The target was a DUF501 domain-containing protein.

Target sequence: MTATQGSGASSSASSADADAVRRLIGRDPHAGFRVAVRCPFGAPAVIENAPVDEQGRPFPTREWLTCRVLATAVSRLEADGGVRMLEHDDLMAVPLAEAHARHQAVHDGHRVAGAGHPDHVKCLHAHLAFALAEGGNPVGDWIMDRTGAAWPPTCCAGDAP

Starting minibinder: QDETMTDEELDELLRQNRRYFTPEDYAVFIAVLAAIREKIEDNPDAAEEYRRYQRNFFERFIARARAAAAR

Folding the sequences together gives this model.
């Protein structure tokens, strides 16, 4: 409750951010989330959950992708078999292991999406969200290239210019 | 062209930039090298591609560590 006058939203979320996230994901965000990435219009595009929920249970997915346009594009890639495609791309095996290692370094030893092995993907949304939160990585690039997605020309949160 | 650095050149580059590395950076570095070694063993026909990734990874690793230290 210490970051009440959010002027950059780097480490804690304002009530306006919570309202925007609720509109974007269709439910209230967990307490203690922060905005990790903002879209070009300033709306939350990736949030980071607290490490545990209010009942003390770990979140398997720490970064959530809240940009609806990107999330929809990633969902289409998943429906087309994108998880399996990434897992079977021999040239992506090391990039995938790197993404997991980086996630483990900042998230208490947990792999992306709670994967039990560095060869496992589990969730492309989680990988893209984490990639964006760390300023890009090769797995995120792989996903963006295959979706053809770009930041939308208008704000997904309904605060269009 | 994408030229291969020798192990000695890579070691020297890492030593020159060591001041930017956190313990977490070292953990990532070790995990990636272990993954590269494992994948070369599993698929020797792709070894050159994995070594190319290693060279590119070192450059990105150093650049990322320097950028984080500047913040």
């Amino acid at each position: 409750m210490t970051a009440t006058q959010g002027s950059g939203a780097s480490s804690s979320a304002s009530s306006a951010d919570a309202d925007a996230v609720r509109r974007l994901i269709g439910r209230d965000p967990h307490a203690g989330f922060r905005v990790a990435v903002r879209c070009p219009f300033g709306a939350p595009a990736v949030i980071e959950n607290a490490p545990v929920d209010e009942q003390g249970r770990p979140f398997p997915t720490r970064e959530w992708l809240t940009c609806r346009v990107l999330a929809t594009a990633v969902s289409r890639l998943e429906a087309d078999g994108g998880v399996r495609m990434l897992e079977h791309d021999d040239l992506m095996a090391v990039p995938l292991a790197e993404a997991h290692a980086r996630h483990q370094a900042v998230h208490d030893g947990h792999r992306v999406a709670g994967a039990g092995h560095p060869d496992h993907v589990k969730c492309l949304h989680a990988h893209l969200a984490f990639a964006l939160a760390e300023g890009g990585n090769p797995v995120g690039d792989w996903i963006m290239d295959r979706t053809g997605a770009a930041w939308p020309p208008t704000c997904c949160a309904g605060d269009a210019p | 062209q994408d030229e291969t650095m020798t192990d000695e050149e890579l070691d020297e580059l890492l030593r020159q930039n060591r001041r930017y590395f956190t313990p977490e950076d070292y953990a990532v570095f070790i995990a990636v090298l272990a993954a590269i070694r494992e994948k070369i063993e599993d698929n020797p026909d792709a070894a050159e591609e994995y070594r190319r990734y290693q060279r590119n990874f070192f450059e990105r690793f150093i650049a990322r560590a320097r950028a984080a230290a500047a913040r």

All structures and binding outcomes here were predicted by computer, not measured.

## Step 1: p.Tyr53Ile

Swapping in p.Tyr53Ile gave a far weaker predicted binder. On binder helix 3, Tyr53 had rested against target Val94 and Pro95 and hydrogen-bonded to Glu98. The variant could not be placed reliably, perhaps because isoleucine lacks the ring's reach and hydroxyl.

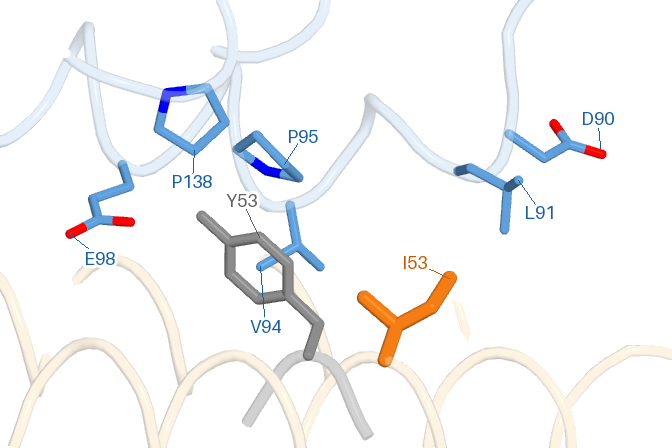
The p.Tyr53Ile substitution, old side chain gray and new orange, with target residues including Val94, Pro95 and Glu98 in blue. These views use one predicted model apiece and draw its polar contacts as dashes; the discussion ignores those that don't recur across predictions.

## Step 2: p.Arg64Val

Once p.Arg64Val was introduced, the modelled interaction weakened sharply. Despite lying near the target's like-charged Arg102, this helix 3 arginine had formed a salt bridge with target Glu134 and hydrogen bonds to the Glu134 and Gly136 backbone. Valine's side chain can do neither, and the docking became uncertain.

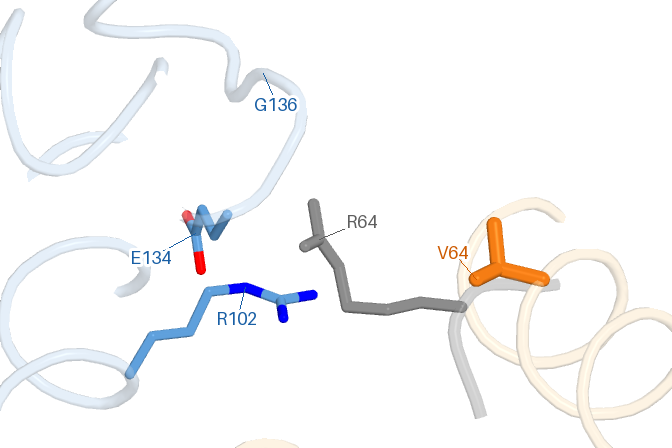
The p.Arg64Val site with target Arg102, Glu134 and Gly136.

## Step 3: p.Glu49Gln

Per the model, p.Glu49Gln probably impaired recognition of the target. Glutamine removed a negative charge from helix 3 but leaned on target Leu91 just as glutamate had, so the contacts did not explain the decline.

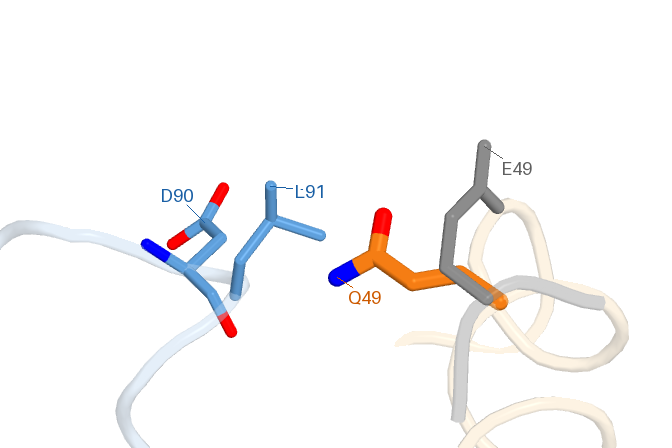
The p.Glu49Gln site with target Asp90 and Leu91.

## Step 4: p.Asn43Arg

According to the prediction, p.Asn43Arg made the binder much worse at holding the target. Asn43, in a binder loop, had only grazed target Asp90. Arginine might have paired with that acid, yet no dependable binding mode emerged, a loss the faint original contact could not explain.

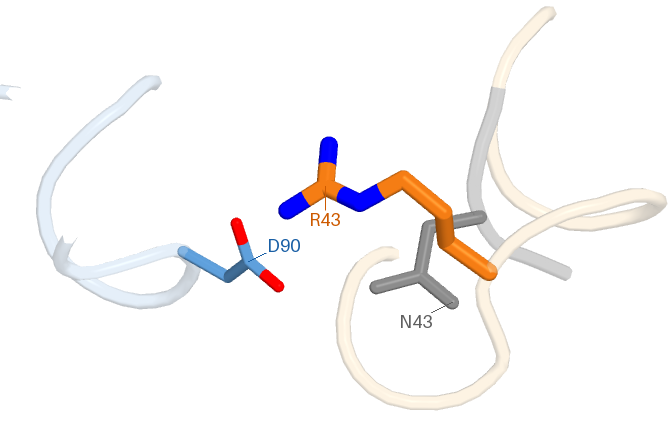
The p.Asn43Arg variant overlaid on the reference pose, near target Asp90.

## Step 5: p.Glu49Met

As a result of p.Glu49Met, predicted affinity was reduced. Methionine kept the contact with target Leu91, and binder Phe61 gained one with target Arg102. A greasier neighbour for leucine brought no net benefit, for reasons the contacts left unclear.

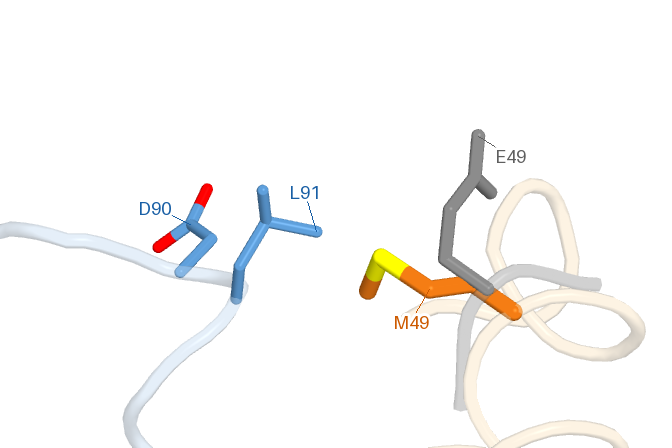
The p.Glu49Met site beside target Asp90 and Leu91.

## Step 6: p.Tyr53Val

With p.Tyr53Val swapped in, the binder ended up far weaker in the prediction and had no well-defined placement. Like isoleucine, valine is hydrophobic but branched and short, and it probably could not span target Val94, Pro95 and Glu98 as tyrosine had.

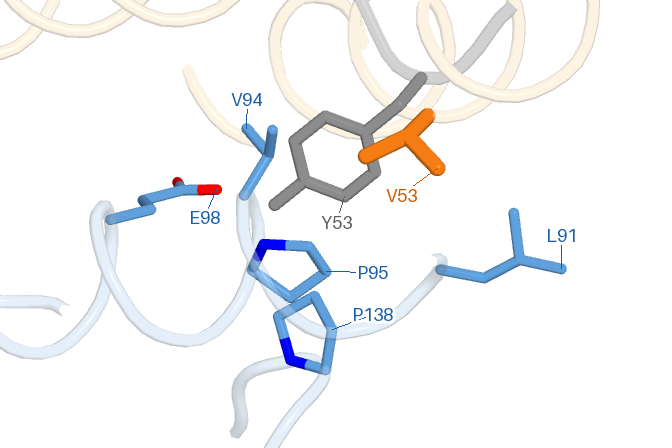
The p.Tyr53Val variant overlaid on the reference pose, with target Val94, Pro95 and Glu98.

## Step 7: p.Arg64Tyr

Once p.Arg64Tyr was in place, the computed interaction weakened greatly. Tyrosine found no lasting partner, although binder Phe61 picked up target Arg102. Together with the valine result, this suggested that arginine's charge and hydrogen bonds at target Glu134 and Gly136 mattered more than bulk.

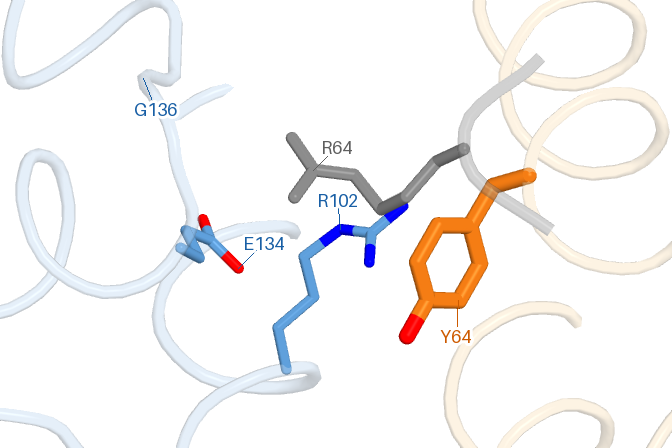
The p.Arg64Tyr site with target Arg102, Glu134 and Gly136.

## Step 8: p.Glu49Thr

Per the model, p.Glu49Thr probably enhanced recognition, and this variant became the reference. Threonine let go of target Leu91 and made no consistent contact itself. Binder Tyr53 now met Leu91, binder Phe57 reached target Val94, and binder Asp25 formed a salt bridge with target Arg102. Meanwhile, binder Lys39 left target Ala93, and binder Tyr50 lost target Val94 and its hydrogen bond to the Asp90 backbone.

Glutamine and methionine had also removed the charge, so neutrality alone was no explanation. The shorter side chain may have let the interface settle differently.

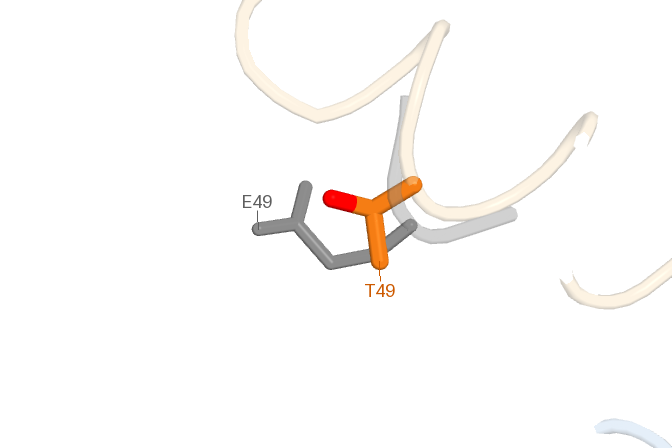
The p.Glu49Thr site, with the old binder overlaid on the new pose and no target residue near enough to draw.

## Step 9: p.Ala31Asp

The prediction was that p.Ala31Asp made the binder far worse at holding the target. Ala31, on binder helix 2, had just brushed target Ala101. Aspartate left the complex poorly defined, plausibly because a charge is costly to bury beside a methyl group.

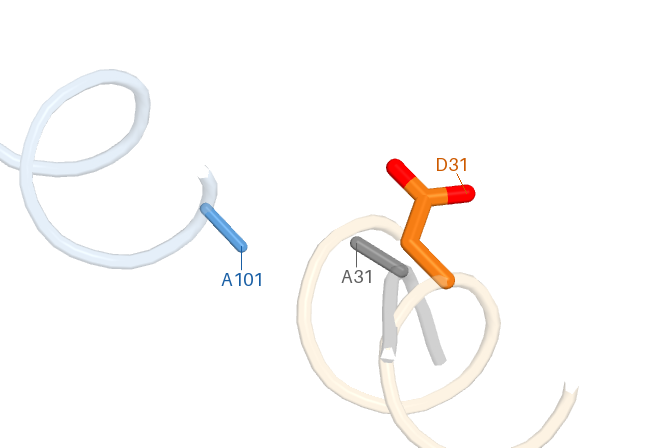
The p.Ala31Asp site opposite target Ala101.

## Step 10: p.Arg60Trp

As a result of p.Arg60Trp, much of the predicted affinity was lost. From helix 3, Arg60 had formed a salt bridge with target Glu98 and lain against Pro138. Tryptophan cannot supply that charge pairing, which may be why no convincing complex emerged.

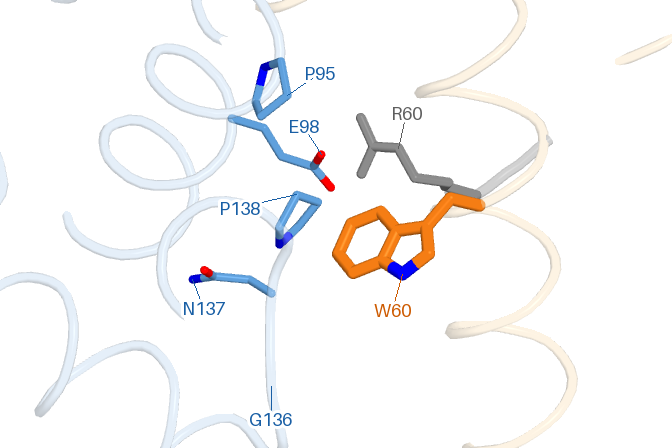
The p.Arg60Trp variant overlaid on the reference pose, near target Glu98 and Pro138.

## Step 11: p.Phe57Leu

Swapping in p.Phe57Leu left a much weaker binder in the model, with its orientation unresolved. The helix 3 phenylalanine had covered target Val94 and Glu98. Leucine kept the hydrophobicity but presumably offered too little surface.

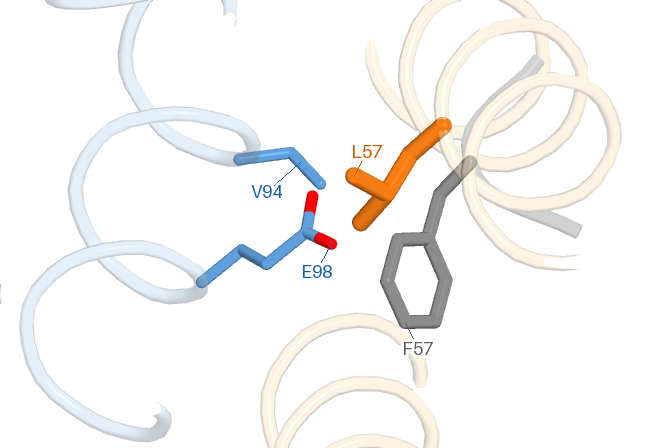
The p.Phe57Leu variant overlaid on the reference pose, with target Val94 and Glu98.

## Step 12: p.Phe57Ile

Once p.Phe57Ile was introduced, the predicted interaction weakened severely, again without a trustworthy docking. A second aliphatic replacement faring so poorly suggested that target Val94 and Glu98 were better served by a broad, flat ring.

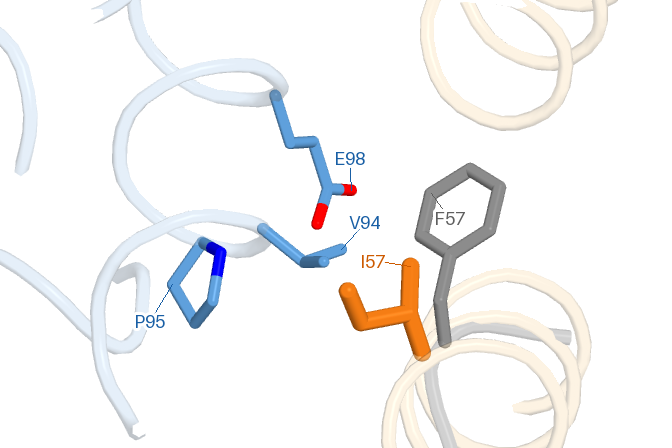
The p.Phe57Ile variant overlaid on the reference pose, with target Val94, Pro95 and Glu98.

## Step 13: p.Val28Trp

Per the model, p.Val28Trp probably impaired recognition, and by a wide margin. Val28 on helix 2 had nestled against target Ala101 and Arg102. The variant had no clear fit, possibly because the large indole held the helices apart.

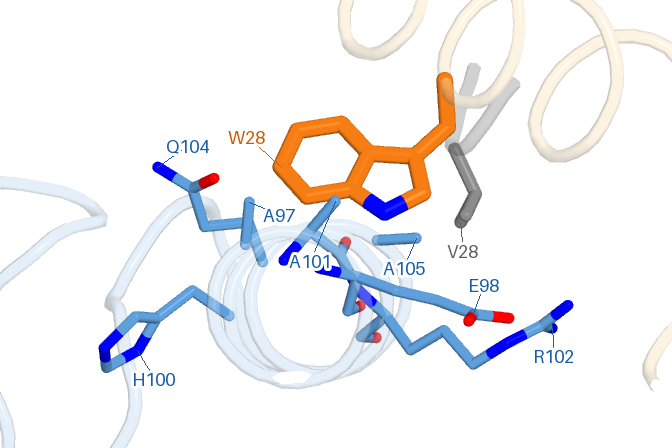
The p.Val28Trp variant overlaid on the reference pose, around target Ala101, Arg102 and Ala105.

## Step 14: p.Val32Thr

According to the prediction, p.Val32Thr made the binder much worse at gripping the target. Val32, one turn along helix 2, had pressed against target Glu98. Threonine has nearly the same shape, so the now uncertain docking may have reflected the cost of burying its hydroxyl.

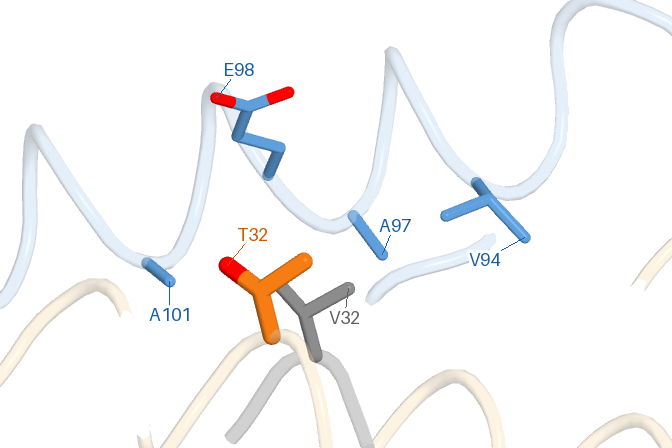
The p.Val32Thr site among target Val94, Ala97, Glu98 and Ala101.

## Step 15: p.Ile36Leu

As a result of p.Ile36Leu, computed affinity fell steeply. Both isomers touched target Val94 from helix 2, but the salt bridge between binder Asp25 and target Arg102 disappeared. Altered branching may have nudged the helix, though the local contact did not explain so large a drop.

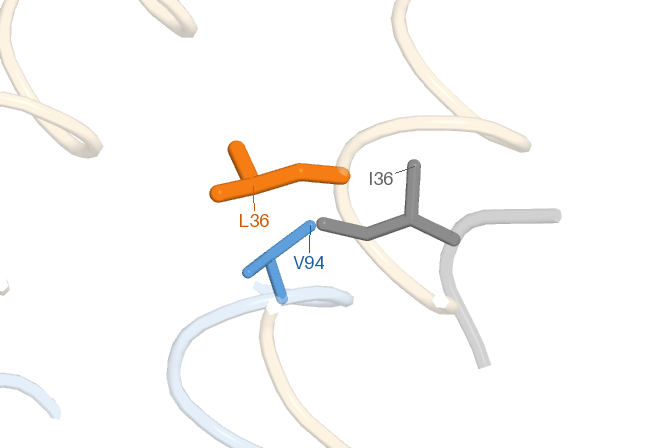
The p.Ile36Leu site against target Val94.

## Step 16: p.Phe61Met

With p.Phe61Met swapped in, the design was predicted to bind about as well as the reference, which was retained. The helix 3 ring had rested on target Arg102, whereas methionine merely skimmed it. Binder Lys39, Tyr50 and Tyr53 gained target Ala93, Val94 and Pro95 respectively, while binder Asp25, Tyr53 and Phe57 lost Arg102, Leu91 and Val94. These changes may have cancelled out.

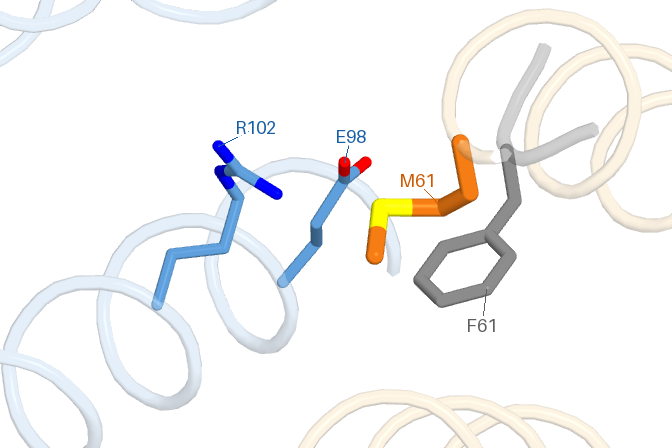
The p.Phe61Met site with target Glu98 and Arg102.

## Step 17: p.Glu24Met

Once p.Glu24Met was made, the modelled interaction weakened drastically and the binder's position became doubtful. Glu24 on helix 2 had simply lain against target Ala105, which left the result unexplained. Its charge may have helped near the target's positive Arg102.

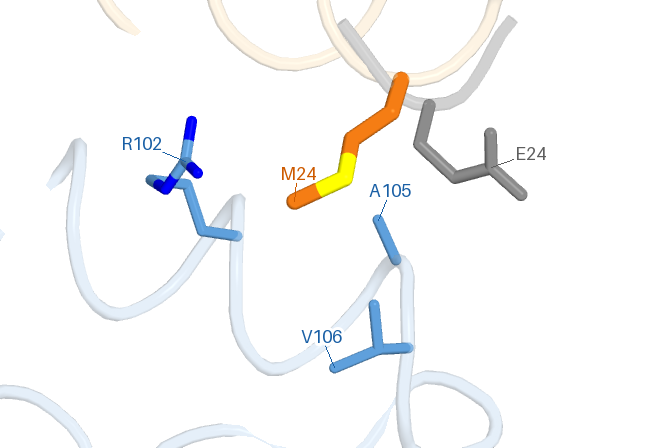
The p.Glu24Met site with target Arg102, Ala105 and Val106.

## Step 18: p.Ala35Phe

Per the model, p.Ala35Phe probably enhanced recognition, and it joined p.Glu49Thr in the reference. From helix 2, alanine had scarcely reached target Ala97. Phenylalanine engaged target Ala93, Val94, Ala97 and Pro118, apparently filling an unused hydrophobic patch. Binder Tyr50 also regained target Val94.

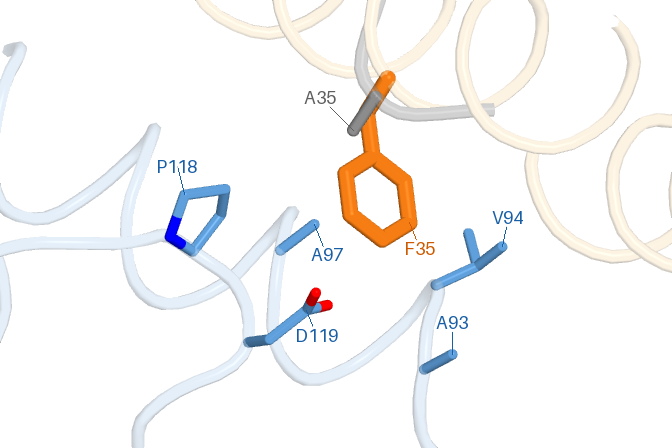
The p.Ala35Phe site with target Ala93, Val94, Ala97 and Pro118.

## Step 19: p.Arg60Trp

According to the prediction, p.Arg60Trp made this updated reference far worse at holding the target. Position 60 traded target Glu98 and Pro138 for Arg102, Ala105 and Val106, and the binder shifted. Binder Val28 moved from target Arg102 to Gln104, and binder Glu24 and Asp25 lost their partners. Binder Lys39 gained target Ala93 and binder Tyr50 bonded to the target's Asp90 backbone, but the new contacts seemingly could not replace the lost salt bridges.

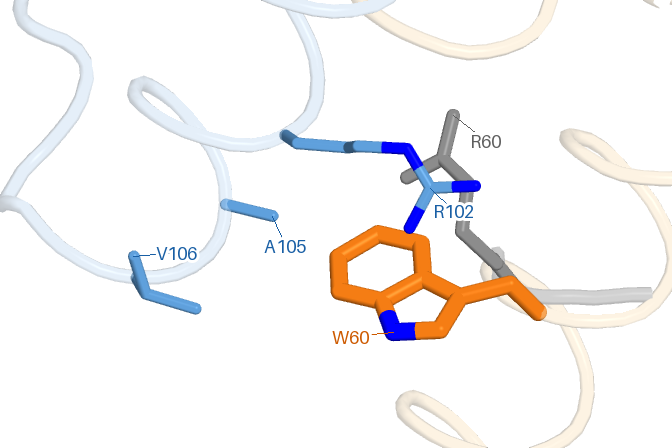
The p.Arg60Trp site near target Arg102, Ala105 and Val106, with the old binder overlaid on the new pose.

## What the predictions favored

The best design carried p.Ala35Phe and p.Glu49Thr and was predicted to bind far better than the start: QDETMTDEELDELLRQNRRYFTPEDYAVFIAVLAFIREKIEDNPDAAETYRRYQRNFFERFIARARAAAAR

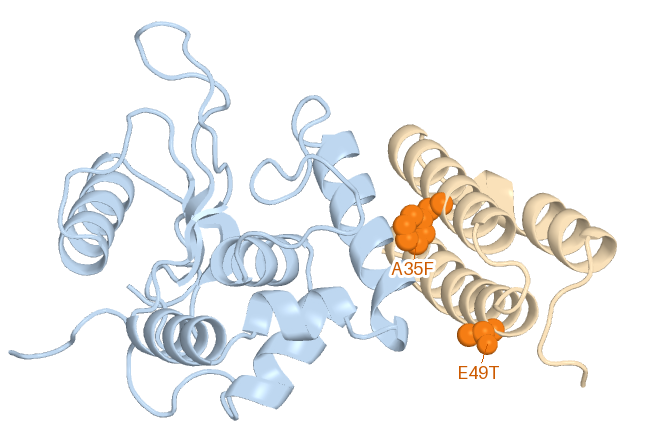
The final complex, target pale blue and binder pale orange, with the p.Ala35Phe and p.Glu49Thr side chains as orange spheres.

The predictions favored a hydrophobic core along the target helix bearing Val94, Glu98 and Ala101. On the binder, that meant compact valines at 28 and 32, isoleucine at 36, and aromatic rings at 35, 53 and 57, supported by Tyr50. Position 49 did best as a short threonine clear of the target, while 61 accepted phenylalanine or methionine.

Around that core, they favored binder Arg60 and Arg64 paired with target Glu98 and Glu134, and a glutamate kept at binder position 24. Binder Asp25 and Lys39 added salt bridges to target Arg102 and Asp119, though neither was substituted. The changes to avoid were replacing the two arginines, trading the rings at 53 or 57 for aliphatic groups, adding bulk at 28 or polarity at 31 and 32, and placing leucine at 36 or arginine at 43.